# Changing a nanobody against a gliding motility-associated protein

The target was a gliding motility-associated C-terminal domain-containing protein from Sphingobacteriales, possibly a single domain of it.

Target sequence: MTGGIANAFTPNGDGINDYWKIKGIENYTNGTVSVFTRDGRQVYQSKGYAVPFDGTFNGKQLPAGVYYYVIDLKSCNLISGNVTILR

Starting nanobody, numbered sequentially along the chain: QVQLVESGGGLVQAGGSLRLSCAASGNDRKVIAEGWYRQTPGSQRELVATIISDINNPAGNTNYVDSVKGRFTISGDNAKNTVYLQMSSLKPEDTAVYYCNLLIPDLRRDNPARYWGQGTQVTVSS

A model of the two together, with the target as the first chain:
């Protein structure tokens, strides 16, 4: 599963890489996906990744840059890493 | 330097209760995830319970492995930099070394920093 986690996406509304892609996450309907700023403020959370992260928070576009993620599949250690928003 | 110290383990009869504590020192950053894990000899460390920071829920988003649901409760106390695991209705299969884990931002790194404690033994006798 970790090999299917994209390290970047371009949420600019052009239909190409507008969402953060996590291959295989659809197999973990009870799993959670969370995204944080580098200072630890949460900007996204979902169960089962039903609504993919599109680089917005409270209706506003997040700045380009590096964000932290935490994925809890409920069956193993928390998966953590980073994802970059490119604009 | 962040250090984690677990306490509260020990020997307890089946059906009993224990409260584990994990005190963090040397950290002034927000903790984005907290967890308890356990390990028996010859096995991989397994997740028991987690709290993931959630802006819409001050207590965080908690999750448990199925085998402990309804028996264990994870909680945090930000004022004391401490995470707890309240264990009740303990069973012999809960016997393990319990470790706490924190994920903490590190602005010098692209990934959050992961810290582990040294572990505390829990032994549940039948």
């Amino acid at each position: 599963m970790t090999g299917g986690i994209a390290n970047a996406f371009t949420p600019n509304g052009d239909g190409i890489n507008d969402y953060w892609k996590i291959k295989g996450i659809e197999n973990y309907t009870n799993g959670t996906v969370s995204v944080f700023t580098r200072d630890g403020r949460q900007v996204y959370q979902s169960k089962g990744y039903a609504v993919p992260f599109d680089g917005t928070f409270n209706g506003k576009q997040l700045p380009a840059g590096v964000y932290y993620y935490v994925i809890d599949l409920k069956s193993c250690n928390l998966i953590s890493g980073n994802v970059t928003i490119l604009r | 330097q962040v250090q984690l110290v677990e306490s509260g383990g020990g020997l307890v009869q089946a059906g009993g209760s224990l409260r584990l504590s994990c005190a963090a020192s040397g950290n002034d950053r927000k903790v984005i995830a907290e967890g308890w894990y356990r390990q028996t000899p010859g096995s991989q460390r397994e997740l028991v319970a987690t709290i993931i920071s959630d802006i819409n829920n001050p207590a965080g988003n908690t999750n448990y492995v199925d085998s402990v649901k309804g028996r264990f409760t994870i909680s945090g106390d930000n004022a004391k930099n401490t995470v707890y695991l309240q264990m009740s209705s303990l069973k012999p299969e809960d016997t393990a070394v319990y470790y706490c884990n924190l994920l903490i931002p590190d602005l010098r790194r692209d990934n959050p920093a992961r810290y582990w404690g040294q572990g505390t033994q829990v032994t549940v006798s039948s």

Nothing was measured in a lab; all structures and effects on binding are model predictions.

## Mutant 1

The L103->R, P105->R, D106->L variant of the binder was predicted to lose much of its affinity. In the starting baseline, these CDR3 residues had grazed target V70 and S80, rested against target D39 and made a backbone hydrogen bond to target Y68, respectively. The mutant could not be placed reliably. Added positive charge near target R38 may have hurt.

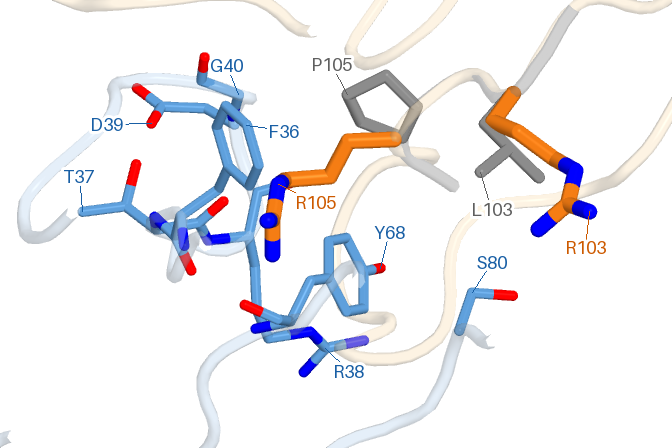
Binder P105->R and L103->R overlaid on the earlier pose near target R38, D39 and S80, with old side chains gray, new ones orange and target residues blue. Throughout, dashed lines are the polar contacts of just the one model drawn; the text goes by what most predictions agree on, which may be fewer bonds.

## Mutant 2

After D54->L, D106->Y and L107->Y, predicted binding fell sharply. D54 in CDR2 had only brushed target Q42, while the backbone at 106 and 107 had hydrogen-bonded to target Y68 and R38. No dependable pose emerged. Both mutants so far had replaced D106, making it a suspect, though never an isolated one.

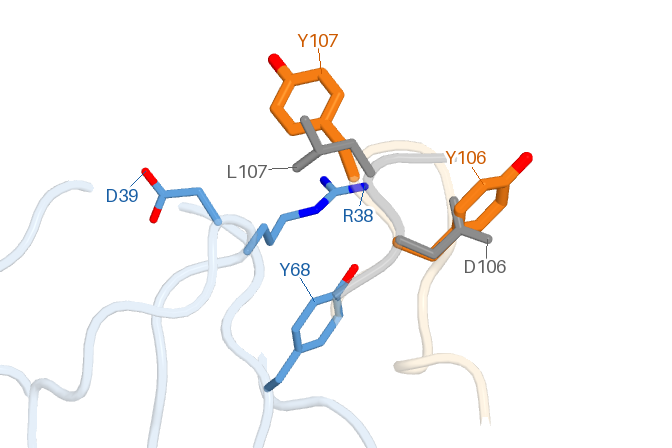
Binder L107->Y and D106->Y with target R38, D39 and Y68.

## Mutant 3

For I32->M, I52->Y and I55->N, the computed result was a loss relative to the baseline. I32 in CDR1 had leaned on target F36 and G40. In CDR2, I52 had covered target V70, D72 and L78, and I55 had met target Q42. The new pose was uncertain, but tyrosine may have been too large for the space at 52.

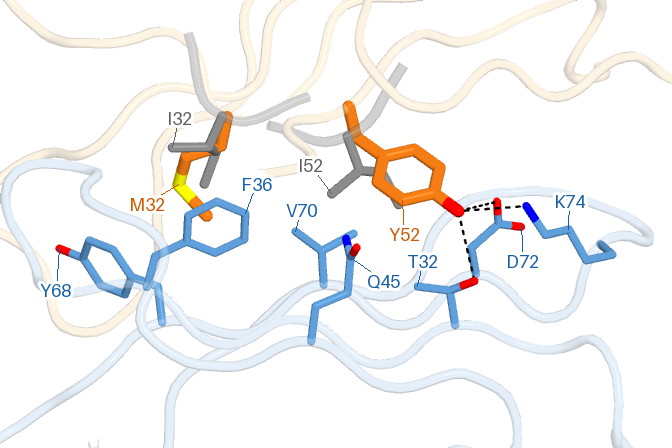
Binder I52->Y and I32->M with target F36, V70 and D72.

## Mutant 4

With A33->Y and D110->L, binding was expected to be poorer. A33 in CDR1 had scarcely reached target L78, and D110 in CDR3 had lain against target N82. Both replacements were larger and more hydrophobic, but without a trustworthy pose the cause stayed unclear.

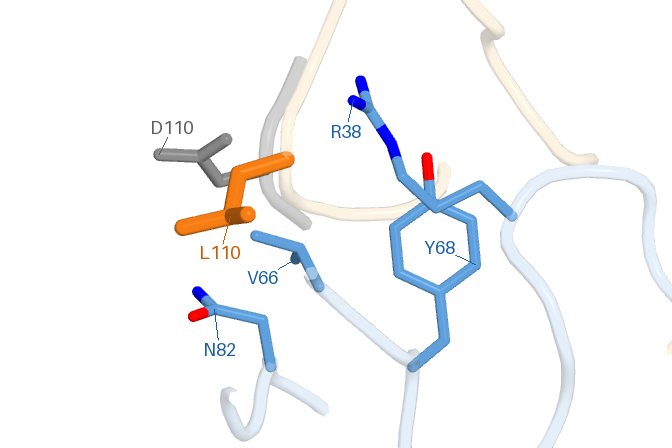
Binder D110->L overlaid on the earlier pose near target R38, Y68 and N82.

## Mutant 5

The P112->W, R114->S variant lost predicted affinity. In CDR3, P112 had nestled against target Y68 and G81, and R114 had hydrogen-bonded to the backbone of target L78. The model found no settled arrangement. Proline's compact ring plausibly suited the flat surface over a glycine better than tryptophan did.

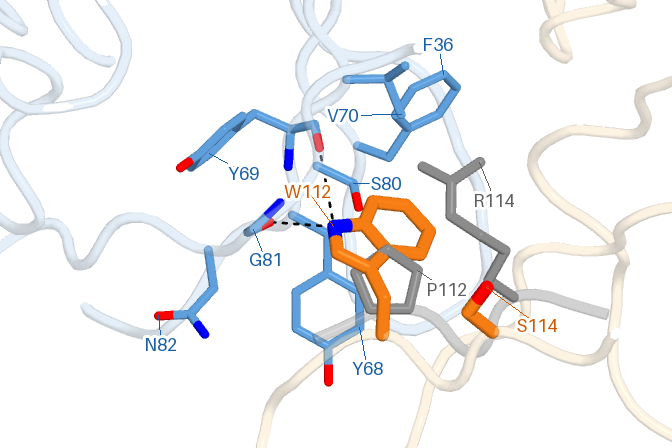
Binder P112->W and R114->S with target Y68, S80 and G81.

## Mutant 6

Modelled binding after I55->Y was about the same, and the baseline stayed. Tyrosine kept both the backbone hydrogen bond and the packing with target Q42, and also reached target F57. A backbone bond can survive many side-chain swaps, which may explain the tolerance.

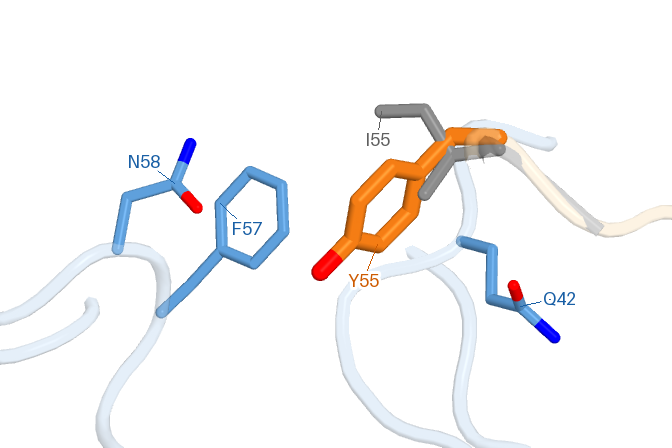
Binder I55->Y with target Q42 and F57.

## Mutant 7

Combining A33->Y with P112->N gave a large predicted loss. No reliable pose showed what replaced the light touch of A33 on target L78, or the fit of P112 against target Y68 and G81. Each position had now featured in two losses, always alongside another change, so blame could not be assigned.

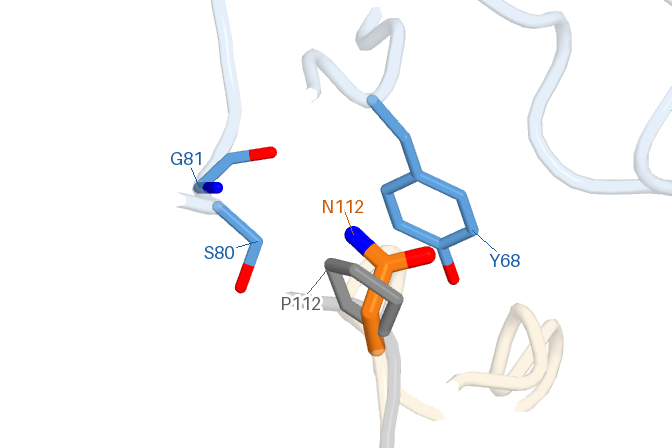
Binder P112->N overlaid on the earlier pose near target Y68, S80 and G81.

## Mutant 8

With R114->Q, binding was expected to be comparable, and the change was not kept. The hydrogen bond to the backbone of target L78 vanished, and glutamine found no lasting partner. That bond therefore seemed dispensable, pointing toward P112->W as the likelier problem in mutant 5.

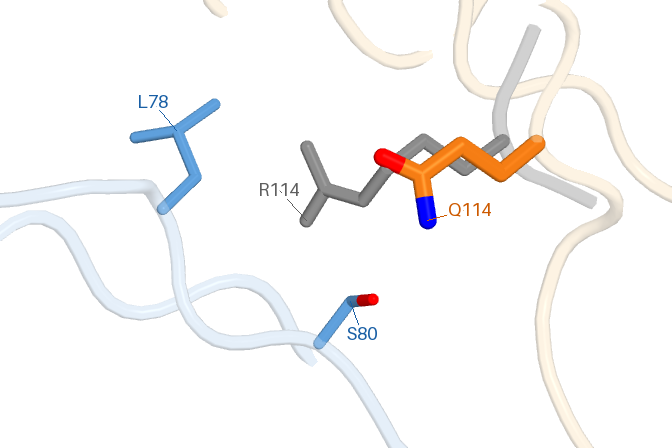
Binder R114->Q with target L78 and S80.

## Mutant 9

The I32->L variant gained predicted affinity and became the baseline. Leucine still met target F36 and G40 but added target Y68, while binder L103 settled against target S80. Leucine is the same size as isoleucine but branches farther from the backbone, which probably fitted this aromatic patch better.

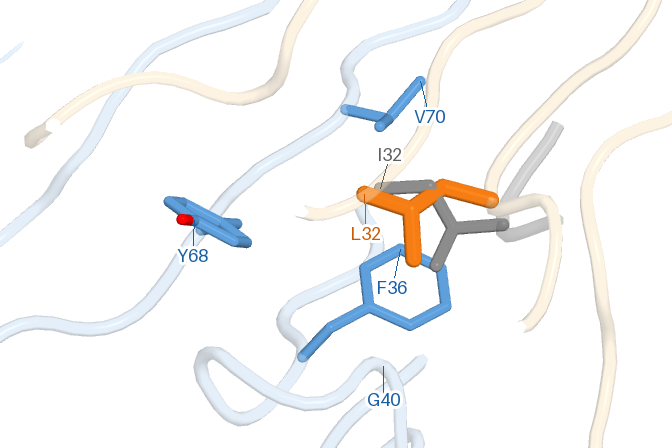
Binder I32->L with target F36, G40, Y68 and V70.

## Mutant 10

Predicted binding after S53->P was essentially unchanged, so serine stayed. This CDR2 position stopped resting on target F36, kept its backbone hydrogen bond to target Q42 and added one to target Q45. The loss and gain may have cancelled out.

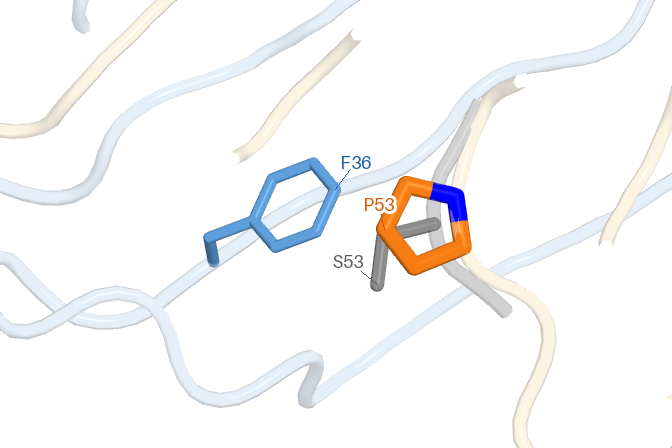
Binder S53->P with target F36.

## Mutant 11

For I55->L, D110->W and N111->M, the model gave weaker binding than the baseline. L55 held on to target Q42 and reached target F57, and W110 gained packing and a backbone hydrogen bond with target N82. However, N111 in CDR3 had lain over target G81 and hydrogen-bonded to both backbone and side chain of target N82, whereas methionine merely skimmed the area. Losing that polar anchor was a plausible cause, though binder L103 also slipped off target S80.

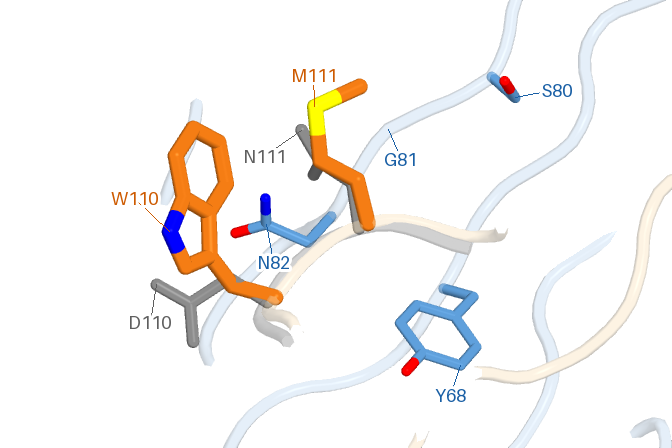
Binder N111->M and D110->W with target Y68, G81 and N82.

## Mutant 12

With K30->P and P105->I, binding was expected to be better, and both entered the baseline. P30 in CDR1 touched target G40 as lysine had. I105 traded proline's contact with target D39 for target R38 and Y68. Binder L32 shifted from target G40 and Y68 to V70, and binder D106 lost its bond to target Y68.

Isoleucine may have suited the tyrosine ring and arginine's aliphatic stem, while proline may have stiffened CDR1. Neither was tested alone.

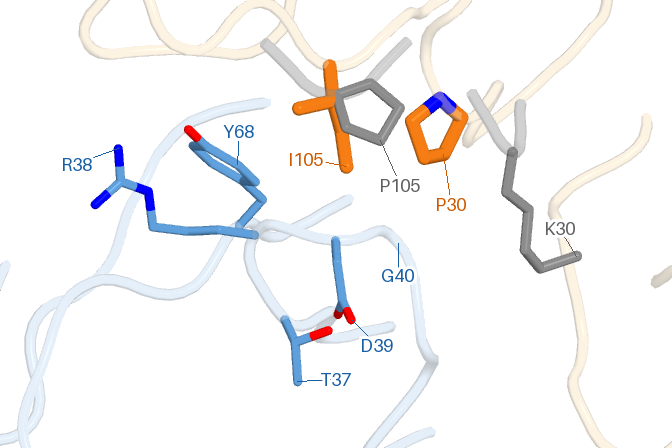
Binder P105->I and K30->P with target R38, D39, G40 and Y68.

## Mutant 13

The I55->F, L107->Y variant was predicted to lose affinity. F55 gave up the backbone hydrogen bond to target Q42 and only grazed it. Y107 likewise made just glancing contact with target R38, where leucine had sat firmly. Neither ring appeared well seated in this mutant.

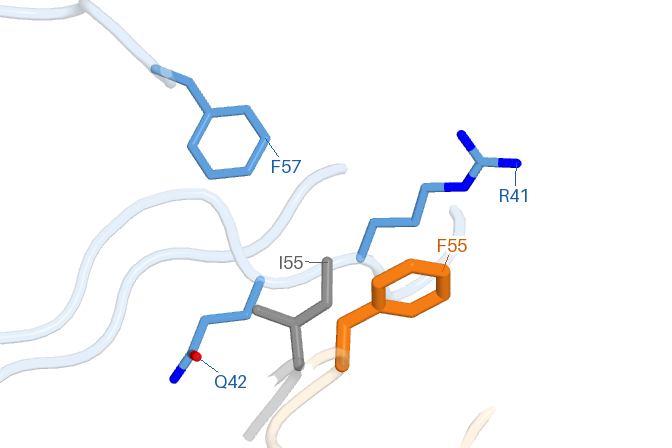
Binder I55->F with target R41, Q42 and F57.

## Mutant 14

After L32->F and I52->M, computed binding dropped steeply. The whole pose moved, with F32 meeting target F36, G40 and Y68 instead of F36 and V70. M52 abandoned target V70, D72 and L78 and only brushed target S34 and Q45. Binder L107 came off target R38, and binder N111 lost its bond to the backbone of target N82. Reshaping both central side chains probably disturbed the wider fit.

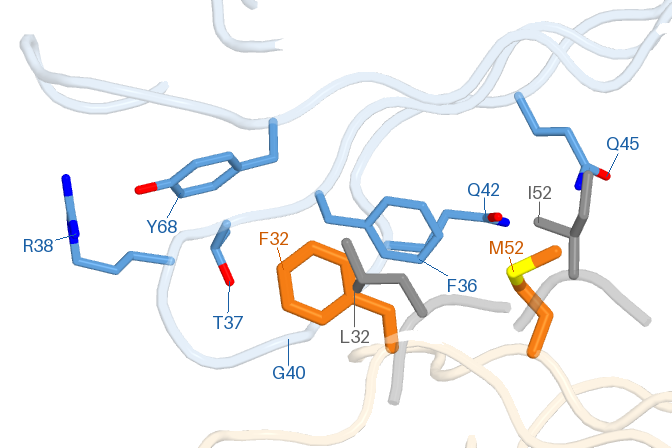
Binder L32->F and I52->M with target F36, G40, Q45 and Y68.

## Mutant 15

For I55->R and L103->W, the prediction was a large loss against the baseline. R55 preserved the contacts with target Q42 and added target F57. W103 left target V70 and S80, where leucine had sat, for target L78. Binder Y37 gained a hydrogen bond to target N77, while binder R114 lost its bond to target L78. Tryptophan's bulk seemed the likelier cause, though arginine's charge could not be excluded.

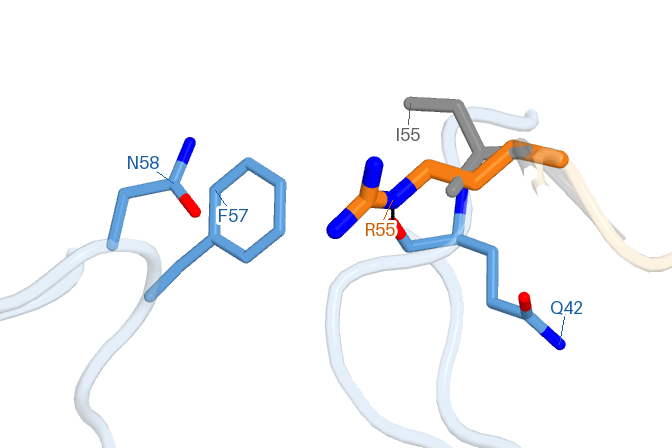
Binder I55->R with target Q42, F57 and N58.

## Mutant 16

With N57->S, I105->P and P112->L, binding was expected to be poorer. Position 57 in CDR2 had no stable target contact either way. P105 kept target Y68 but released R38, and L112 exchanged target G81 for S80. Binder N111 lost its bond to the backbone of target N82, and binder L32 and L103 left target V70 and S80, respectively. A new salt bridge from binder D110 to target R38 apparently did not compensate.

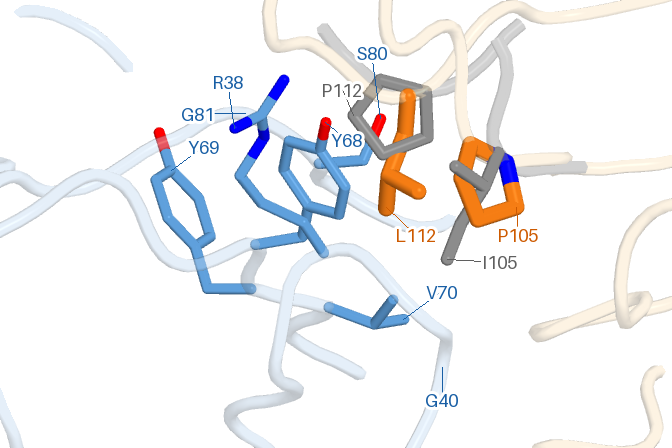
Binder P112->L and I105->P with target R38, Y68, S80 and G81.

## Mutant 17

The R29->G, I55->F, L107->Y variant gained predicted affinity and became the baseline. This time F55 retained its packing and backbone bond with target Q42, and Y107 both lay against target R38 and hydrogen-bonded to its backbone. Binder D110 also bonded to target Y68, although binder T50 and R114 let go of target L78.

Only R29->G separated this from mutant 13, yet neither residue at this CDR1 position held a steady target contact. Glycine may have helped indirectly, by removing charge or letting the loop adjust around the new rings.

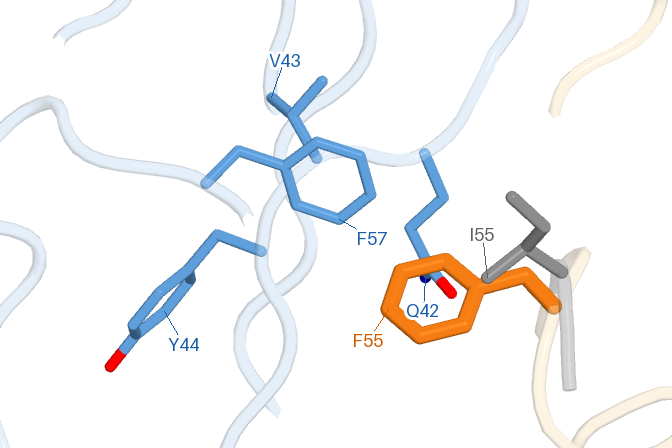
Binder I55->F with target Q42, Y44 and F57.

## Mutant 18

Predicted binding after I52->L was reduced. Leucine kept target V70 but lost target D72 and L78. With size and hydrophobicity conserved, isoleucine's branching near the backbone was probably what mattered, consistent with the losses in the mutants carrying tyrosine or methionine here.

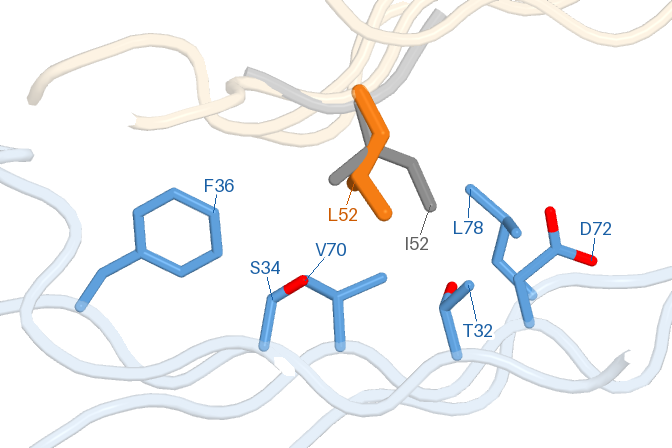
Binder I52->L with target V70, D72 and L78.

## Mutant 19

For D54->E, D110->N and N111->D, computed binding matched the baseline, which stayed. E54 remained at the fringe of target Q42 and Q45. N110 and D111 lost packing with target Y68 and G81, respectively, but kept their hydrogen bonds to target Y68 and N82. Short polar side chains seemed to suffice in either order.

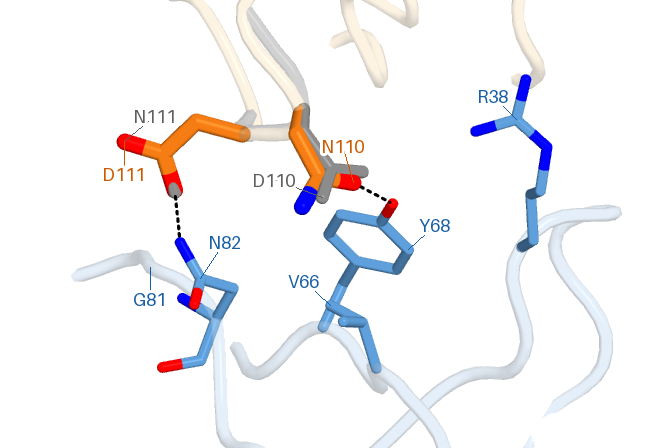
Binder D110->N and N111->D with target Y68, G81 and N82.

## What the target wants

The best design was mutant 17, carrying R29->G, K30->P, I32->L, I55->F, P105->I and L107->Y. It was predicted to bind far better than the start, with moderate confidence in the modelled interface.

Final sequence: QVQLVESGGGLVQAGGSLRLSCAASGNDGPVLAEGWYRQTPGSQRELVATIISDFNNPAGNTNYVDSVKGRFTISGDNAKNTVYLQMSSLKPEDTAVYYCNLLIIDYRRDNPARYWGQGTQVTVSS

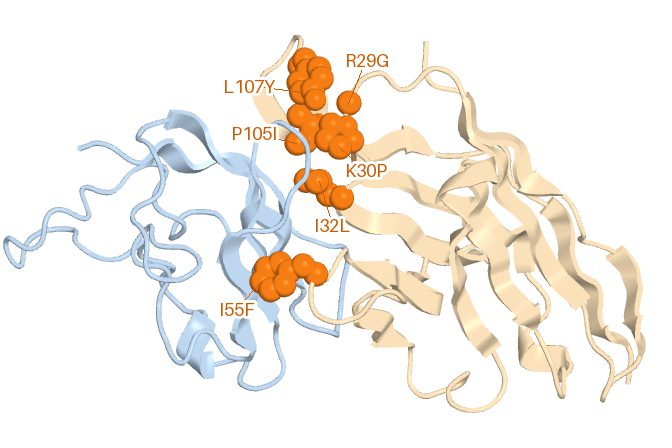
The final complex, with the target pale blue, the binder pale orange and changed side chains as orange spheres.

The predictions favored medium-sized aliphatic binder residues over the target's strands: L32 on F36 and V70, I52 on V70, D72 and L78, and L103 on V70 and S80. Shape mattered, with leucine preferred at 32 and isoleucine at 52.

Along the target's R38 to G40 loop, they favored binder P30 and I105 together, and Y107 in the company of F55 and G29. At target Q42, the backbone bonds from binder 53 and 55 tolerated several side chains. Near target Y68, G81 and N82, short polar residues at binder 110 and 111, followed by P112, fared best.

The predictions argued against bulky replacements at binder 32, 33, 52 and 103, hydrophobic ones at 110 and 111, and replacing D106 or P112, although all those warnings came from combined changes.